Target, Pathogenicity locus: MNSEKEILKSLQVIPGIGKSIAGDLYFLGIRSVSDLKNKNPQLLYDKMTHLTGVQHDRCLLYVFRCAVYFASTIKHEKKKLDWWYWKD

Starting minibinder: QSLEELLRRARRRLIRFFVDHRREGGEVDEEFEREYLRLMEEEVRGIAEEAGLSPEEVEAIREDFYYLYEWMRYQSIRKLERVLAKLEQ

The predicted pose of the binder on its target:
Amino acid sequence: MNSEKEILKSLQVIPGIGKSIAGDLYFLGIRSVSDLKNKNPQLLYDKMTHLTGVQHDRCLLYVFRCAVYFASTIKHEKKKLDWWYWKD
Amino acid sequence: QSLEELLRRARRRLIRFFVDHRREGGEVDEEFEREYLRLMEEEVRGIAEEAGLSPEEVEAIREDFYYLYEWMRYQSIRKLERVLAKLEQ
Repeated sequence: MNSEKEILKSLQVIPGIGKSIAGDLYFLGIRSVSDLKNKNPQLLYDKMTHLTGVQHDRCLLYVFRCAVYFASTIKHEKKKLDWWYWKD
Repeated sequence: QSLEELLRRARRRLIRFFVDHRREGGEVDEEFEREYLRLMEEEVRGIAEEAGLSPEEVEAIREDFYYLYEWMRYQSIRKLERVLAKLEQ
């Protein structure tokens, strides 16, 4: 059983995920890197709007795309670990 | 005022209350949590009365504002200030 602090620290291994965005993931129900496997980044982003009542910076969506890729693949391409790779 | 406007105003007030505390160097502790919850209940009651909300709608809003508090505890002051600025426009 992992404490809240241990969970938040473990999420920060994801490229582009600091304390603030780890908190976002935690309140979206994510408890481990593996919980991101095959999640929908757009849905995660939209849930943030519901929580705060404002639309967040679009870079958050790009970070979520990168995080789902990170969690969903075993061997990573270096360029895809840069969240800005996921810009549309 | 529409329900959307009432909710926006309440979020602005709750987030500002939190941000002001952080700017003054305050700890987010049990005493602060009690003060936040007091303000939160005042905001929820005001919205419920003005918008004529059902008990179910009131509980949903209360839950949303409590999750907002929990989320704010993990955010940088800079992030919270950006959210607040969008709500103040």

All structures and binding changes described here are computed predictions, not laboratory measurements.

## Mutant 1

The starting binder, the first template, receives E35→R, K79→R and V83→A. E35 in helix 2 has no stable target contact. In helix 4, K79 hydrogen-bonds to target S20 and forms a salt bridge with D24, while V83 rests against target V54. The mutant is predicted to engage the target less strongly than the template does. Its binding mode is uncertain, and no single mutation can be blamed.

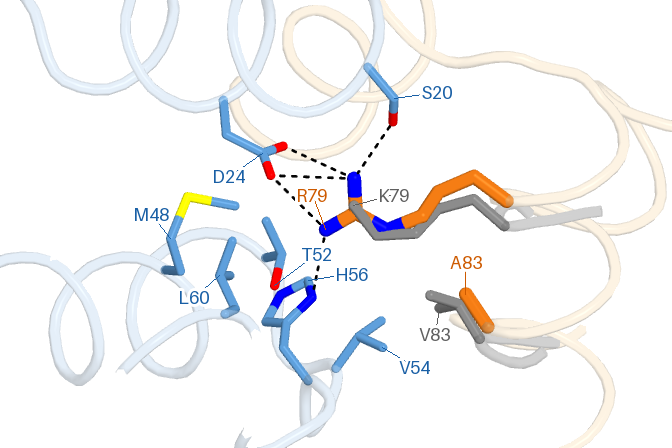
K79→R and V83→A near target S20, D24 and V54, with old side chains gray, new ones orange and target residues blue. Here and below, any dashes link polar atoms that lie close in one sampled model; only those that persist from model to model count as bonds in the text.

## Mutant 2

K86→S shortens a helix 4 residue that lies against target V54 and hydrogen-bonds to the Q55 backbone. With this mutation, predicted affinity falls sharply. No reliable complex emerges, possibly because serine cannot reach either partner.

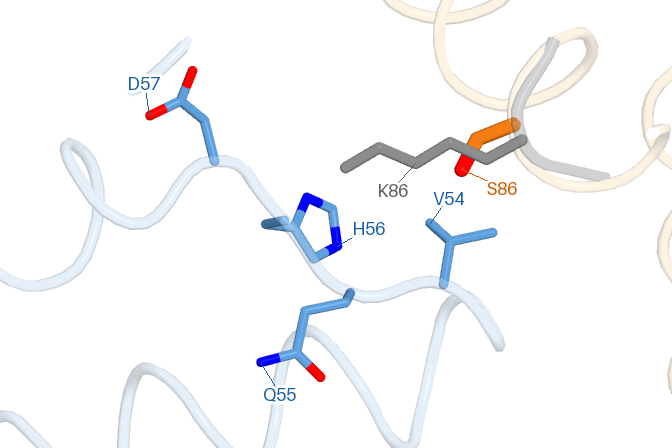
K86→S beside target V54, Q55, H56 and D57.

## Mutant 3

E70→K reverses the charge of a helix 3 residue that touches target F27. The mutant is expected to bind about as tightly as the template, which is retained. K70 has no persistent target contact, suggesting that the original one contributes little.

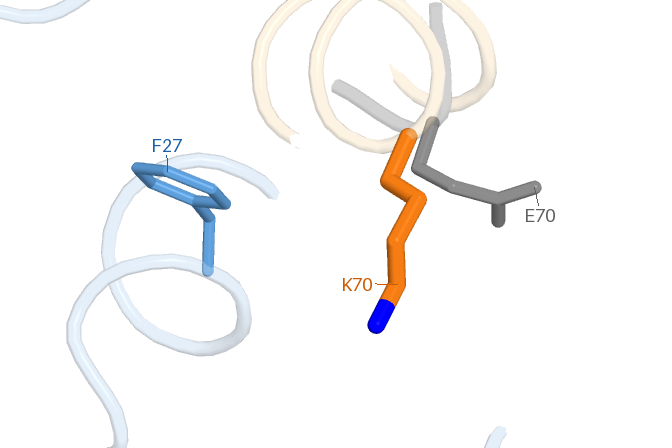
E70→K beside target F27.

## Mutant 4

K86→R exchanges the lysine that contacts target V54 and the Q55 backbone. The modelled mutant engages the target about as strongly as the template and is not carried forward. Arginine preserves both contacts, so a long, positive hydrogen-bond donor appears to suffice.

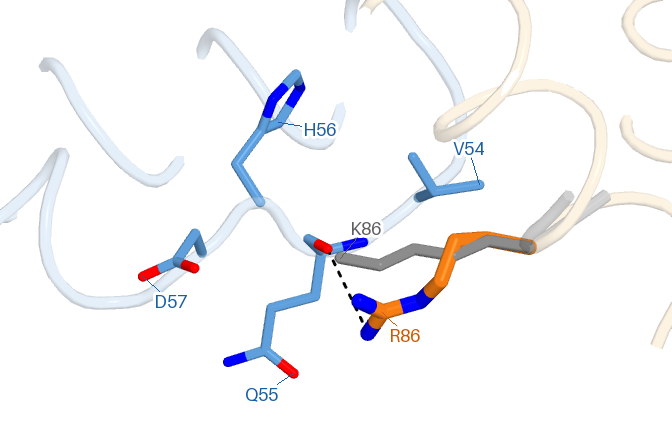
K86→R with target V54 through D57.

## Mutant 5

W71→Y alters a helix 3 residue that hydrogen-bonds to target D24 and nestles among F27, M48, L51, T52 and H56. With tyrosine here, predicted affinity falls. The binder's placement is uncertain; the smaller ring probably cannot both fill the site and reach D24.

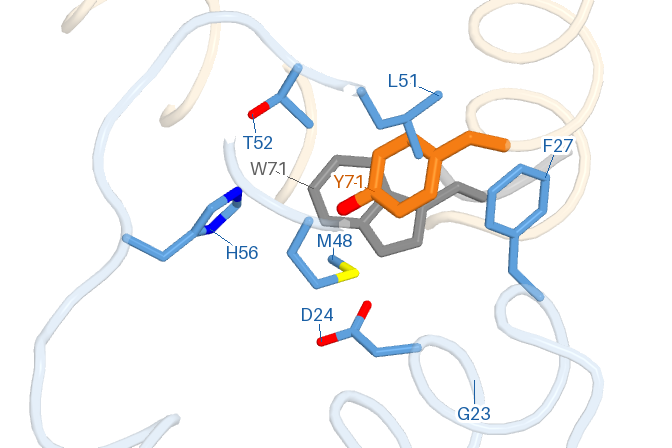
W71→Y among target D24, F27, M48, L51, T52 and H56.

## Mutant 6

L87→Y replaces a helix 4 leucine that leans on target V54. One would expect this mutant to bind more weakly than the template. It has no well-defined docked arrangement, and a bulky ring with a polar tip may suit the valine less than leucine does.

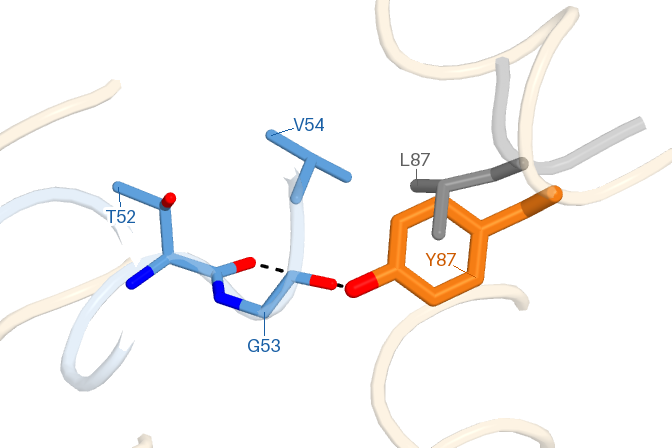
L87→Y near target T52, G53 and V54.

## Mutant 7

V83→M lengthens another helix 4 side chain touching target V54. The mutant is predicted to engage the target far less strongly than the template. Its contacts are unresolved, but the space here may be too tight for methionine.

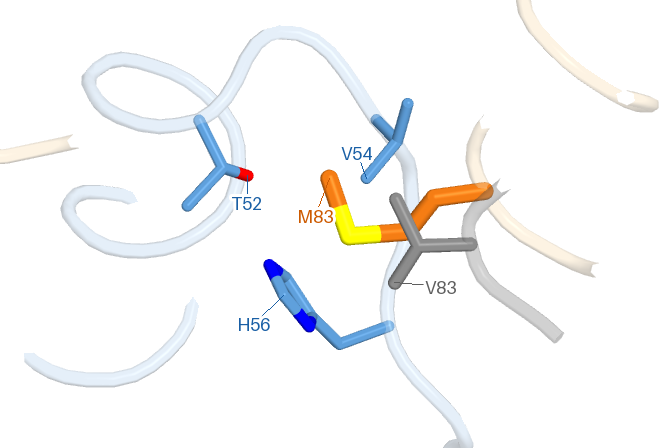
V83→M near target T52, V54 and H56.

## Mutant 8

K79→R, now alone, replaces the lysine bonded to target S20 and D24. Predicted affinity rises greatly, and the mutant becomes the template. R79 keeps the same hydrogen bond and salt bridge, so new partners do not explain the gain. Its broad guanidinium group may meet the existing ones with better geometry.

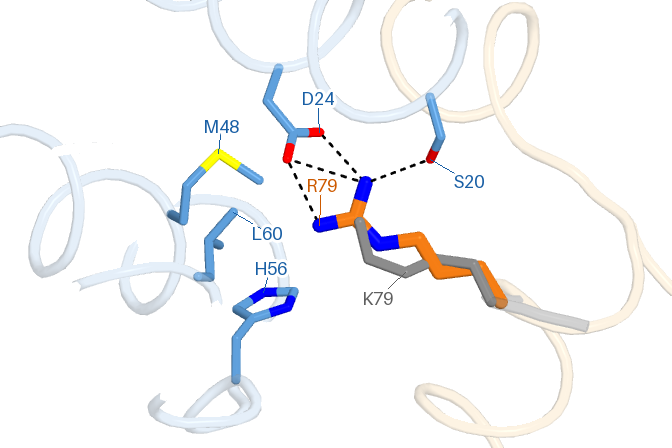
K79→R with target S20, D24, M48, H56 and L60.

## Mutant 9

L87→D puts an acid in place of the leucine against target V54. The mutant is expected to bind far more weakly than the template. D87 makes no lasting target contact, probably because a short, charged group is a poor partner for valine. Binder Y67 gains contact with target L51, but binder D64, W71 and Y74 lose their links to H50 and L51 and the hydrogen bond to E4, respectively.

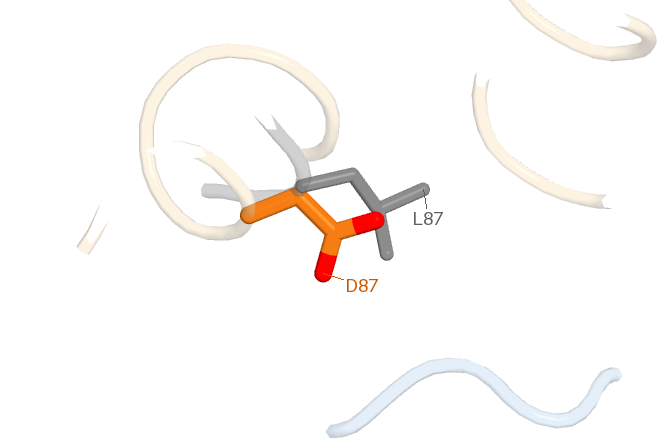
L87→D, with the old binder laid onto the new pose and no target residue near enough to draw.

## Mutant 10

I15→H, Y67→L and R79→Y enter together. I15 in helix 1 and Y67 in helix 3 graze target T52 and L51, respectively, while R79 bonds to S20 and D24. The modelled mutant engages the target less strongly than the template. H15 has no stable partner, L67 meets target F27 and L51, and Y79 hydrogen-bonds to H56. Binder R8 gains a bond to the G53 backbone, and Q75 loses one to the S20 backbone. The missing salt bridge is a plausible cause, though it is not isolated.

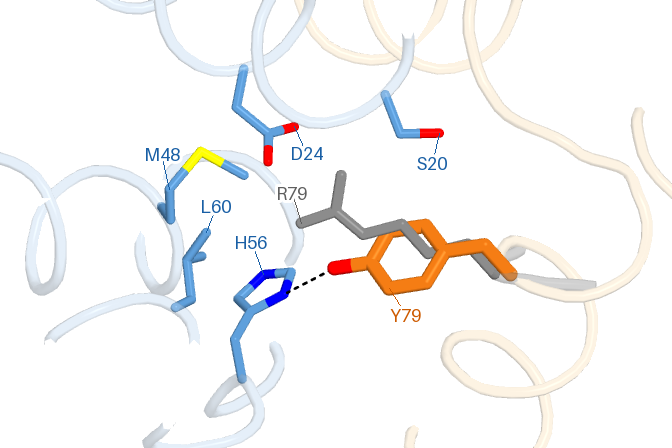
R79→Y near target S20, D24 and H56.

## Mutant 11

R11→A truncates a helix 1 arginine that hydrogen-bonds to the target H50 backbone and touches T52. With this mutation, predicted affinity drops steeply. The binder has no dependable placement, suggesting that arginine's reach helps secure helix 1 to the target.

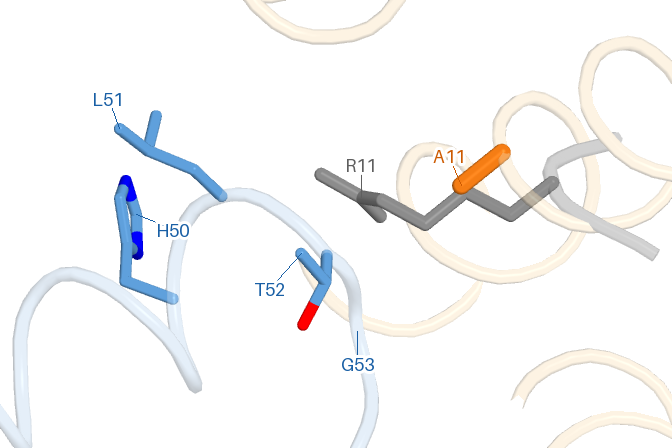
R11→A beside target H50 through G53.

## Mutant 12

This mutant combines R11→Y, Y74→F and K86→H. R11 contacts target H50 and T52, and K86 contacts V54 and Q55. Y74 in helix 3 lies against target E4 and L8 and hydrogen-bonds to E4. One would expect far weaker binding than with the template. No trustworthy complex results. Losing the long, positive side chains may matter, but the effects cannot be separated.

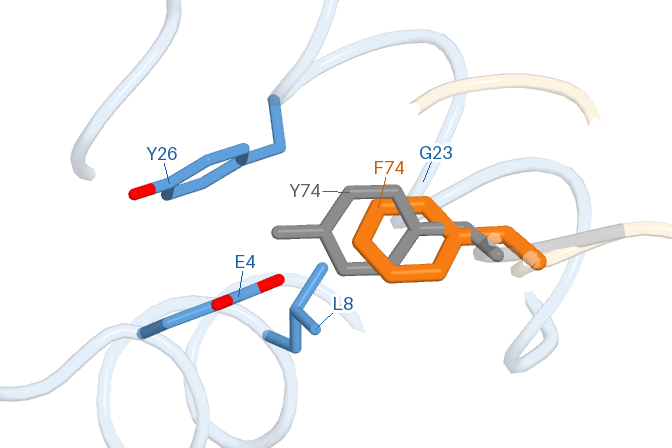
Y74→F near target E4, L8, G23 and Y26.

## Mutant 13

W71→E replaces the tryptophan that bonds to target D24 and covers F27, M48, L51 and T52. The mutant is predicted to engage the target far less strongly than the template. Although its position is uncertain, glutamate would likely leave the nonpolar patch uncovered and repel D24.

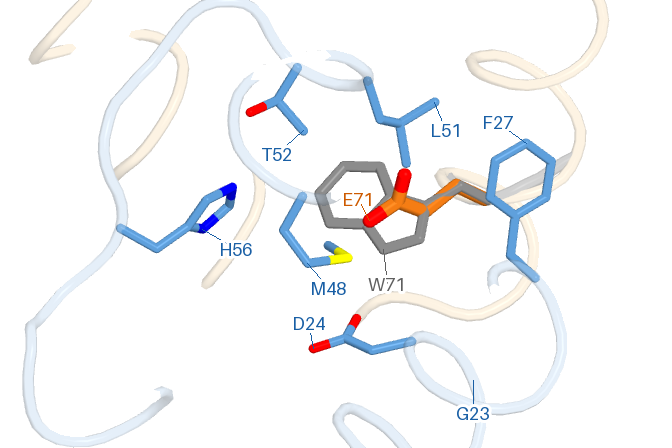
W71→E, laid onto the earlier design's pose, near target D24, F27, M48 and L51.

## Mutant 14

Y74→F, V83→A and K86→R are combined. Y74 bonds to target E4 and touches L8, V83 meets V54, and K86 contacts V54 and Q55. With these mutations, predicted affinity falls. F74 lies against target E4, G23, Y26 and F27, but A83 only brushes V54, and R86 skims Q55, H56 and D57. Binder R79 gains a bond to H56, while R11 and D64 lose theirs to H50 and W71 leaves L51. This dispersed loosening may explain the decline.

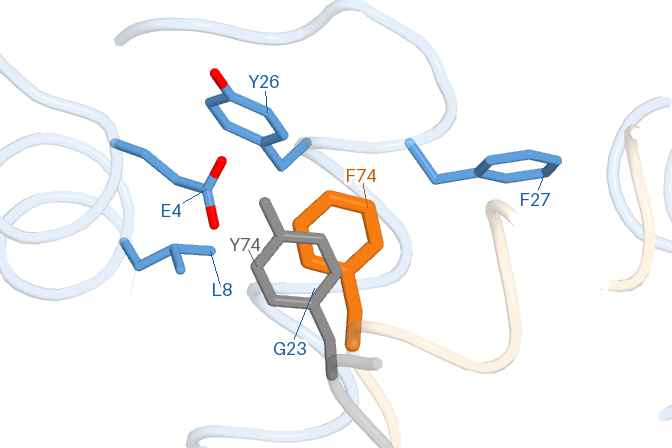
Y74→F among target E4, L8, G23, Y26 and F27.

## Mutant 15

Y67→W, R79→A and K86→Q alter a light contact with target L51, the bonds to S20 and D24, and the contacts with V54 and Q55, respectively. The mutant is expected to bind far more weakly than the template. Its interface is undefined. Alanine cannot form the salt bridge, a likely cost, although the other mutations may contribute.

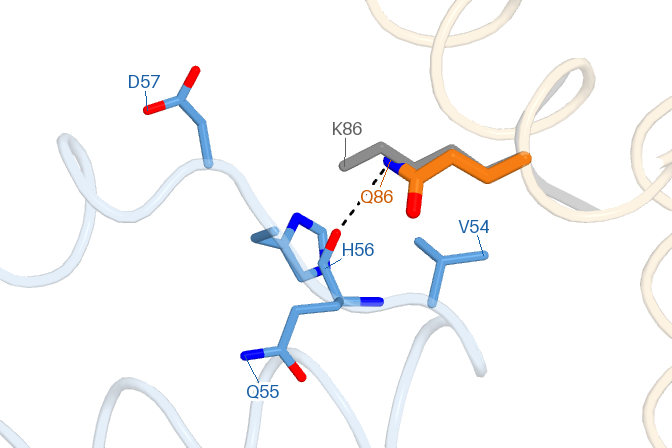
K86→Q beside target V54 through D57.

## Mutant 16

D64→R reverses the charge of a helix 3 residue that hydrogen-bonds to target H50. The modelled mutant engages the target more strongly than the template and replaces it. R64 lies along target T52 and G53, and binder R11 moves its hydrogen bond from the H50 backbone to that of G53. Binder Y67 takes over the L51 contact from W71, R79 gains a bond to H56, and Y74 loses its bond to E4. The longer side chain may allow a more favorable seating overall.

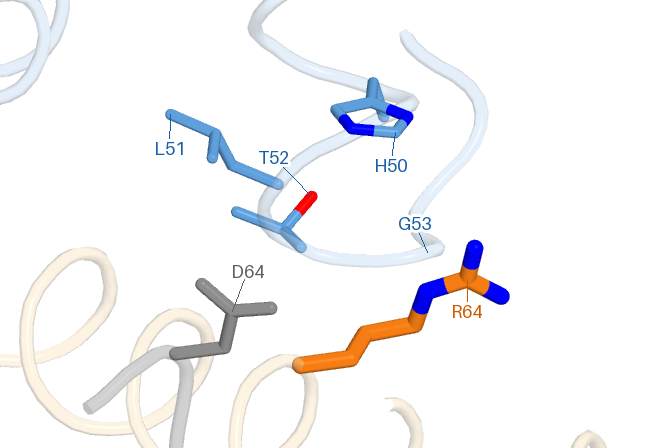
D64→R beside target H50, L51, T52 and G53.

## Mutant 17

V19→I, Y74→F and V83→A are made together. V19 in helix 1 has no regular target partner, Y74 now rests against target E4, G23, Y26 and F27, and V83 touches V54. Predicted affinity rises, and all three mutations join the template. I19 still has no stable partner, F74 adds target L8, and A83 retains V54. Binder R73 forms a salt bridge with E4, R64 trades T52 for a hydrogen-bonded contact with H50, and R11 loses its bond to G53.

Y74→F and V83→A also occur in mutant 14. The tyrosine hydroxyl may be cheaper to remove once its bond to E4 is gone, but the accompanying mutations differ too, so none can be credited alone.

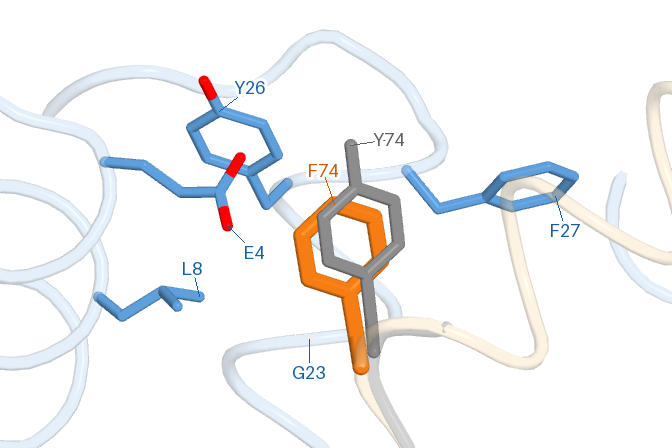
Y74→F with target E4, L8, G23, Y26 and F27.

## Mutant 18

L68→F enlarges a helix 3 residue in marginal contact with target L51 and T52. One would expect this mutant to bind far more weakly than the template. F68 reaches target T52 and V54, but binder W71 loses V54, K86 no longer rests on Q55, and Q75 loses its bond to the S20 backbone. The ring may act as a wedge that displaces established contacts.

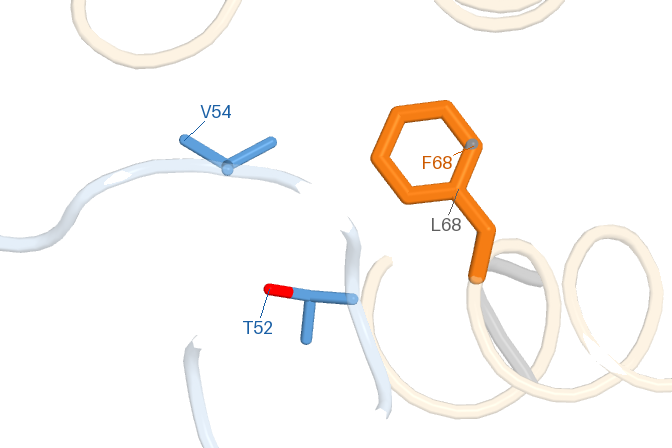
L68→F beside target T52 and V54.

## Mutant 19

L39→V shortens a helix 2 residue with no consistent target contact. The mutant is predicted to engage the target about as strongly as the template, which stays unchanged. V39 likewise lacks a target partner, which probably explains the tolerance.

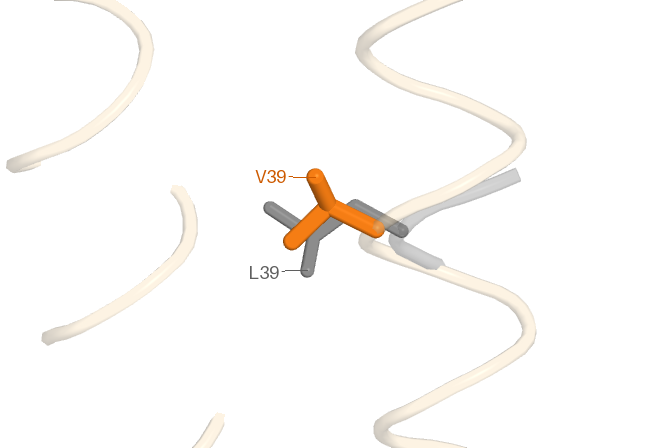
L39→V, with no target residue near enough to draw.

## Final design

Mutant 17 is the best design, with far stronger predicted binding than the starting binder. It carries V19→I, D64→R, Y74→F, K79→R and V83→A.

Final sequence: QSLEELLRRARRRLIRFFIDHRREGGEVDEEFEREYLRLMEEEVRGIAEEAGLSPEEVEAIRERFYYLYEWMRFQSIRRLERALAKLEQ

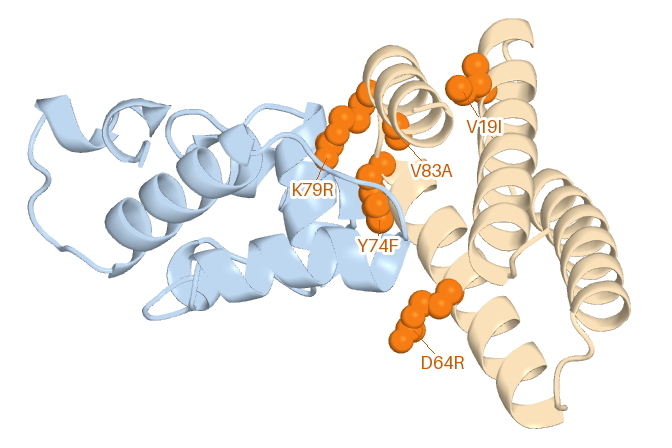
The final complex, with the target pale blue, the binder pale orange and the mutated side chains as orange spheres.

The predictions favor an aromatic center on binder helix 3. W71 hydrogen-bonds to target D24 and fits among F27, M48, T52, V54 and H56. Beside it, binder F74 covers target E4, L8, G23, Y26 and F27, and Y67 meets F27 and L51.

Around this center, they favor long, positive hydrogen-bond donors. Arginine at binder position 79, facing target S20, D24 and H56, gives the largest isolated predicted gain, and arginine at 64, near H50, gives another. Binder R11 is best kept, and position 86 accepts lysine or arginine. Binder R73 pairs with target E4 and Q75 bonds to S20 and D24, although neither is tested by mutation.

Against target V54, the predictions favor modest nonpolar side chains: valine or alanine at binder position 83 and leucine at 87. They disfavor added bulk at 68, 83 or 87, acids at 71 or 87, a smaller ring at 71, and truncation at 11 or 86.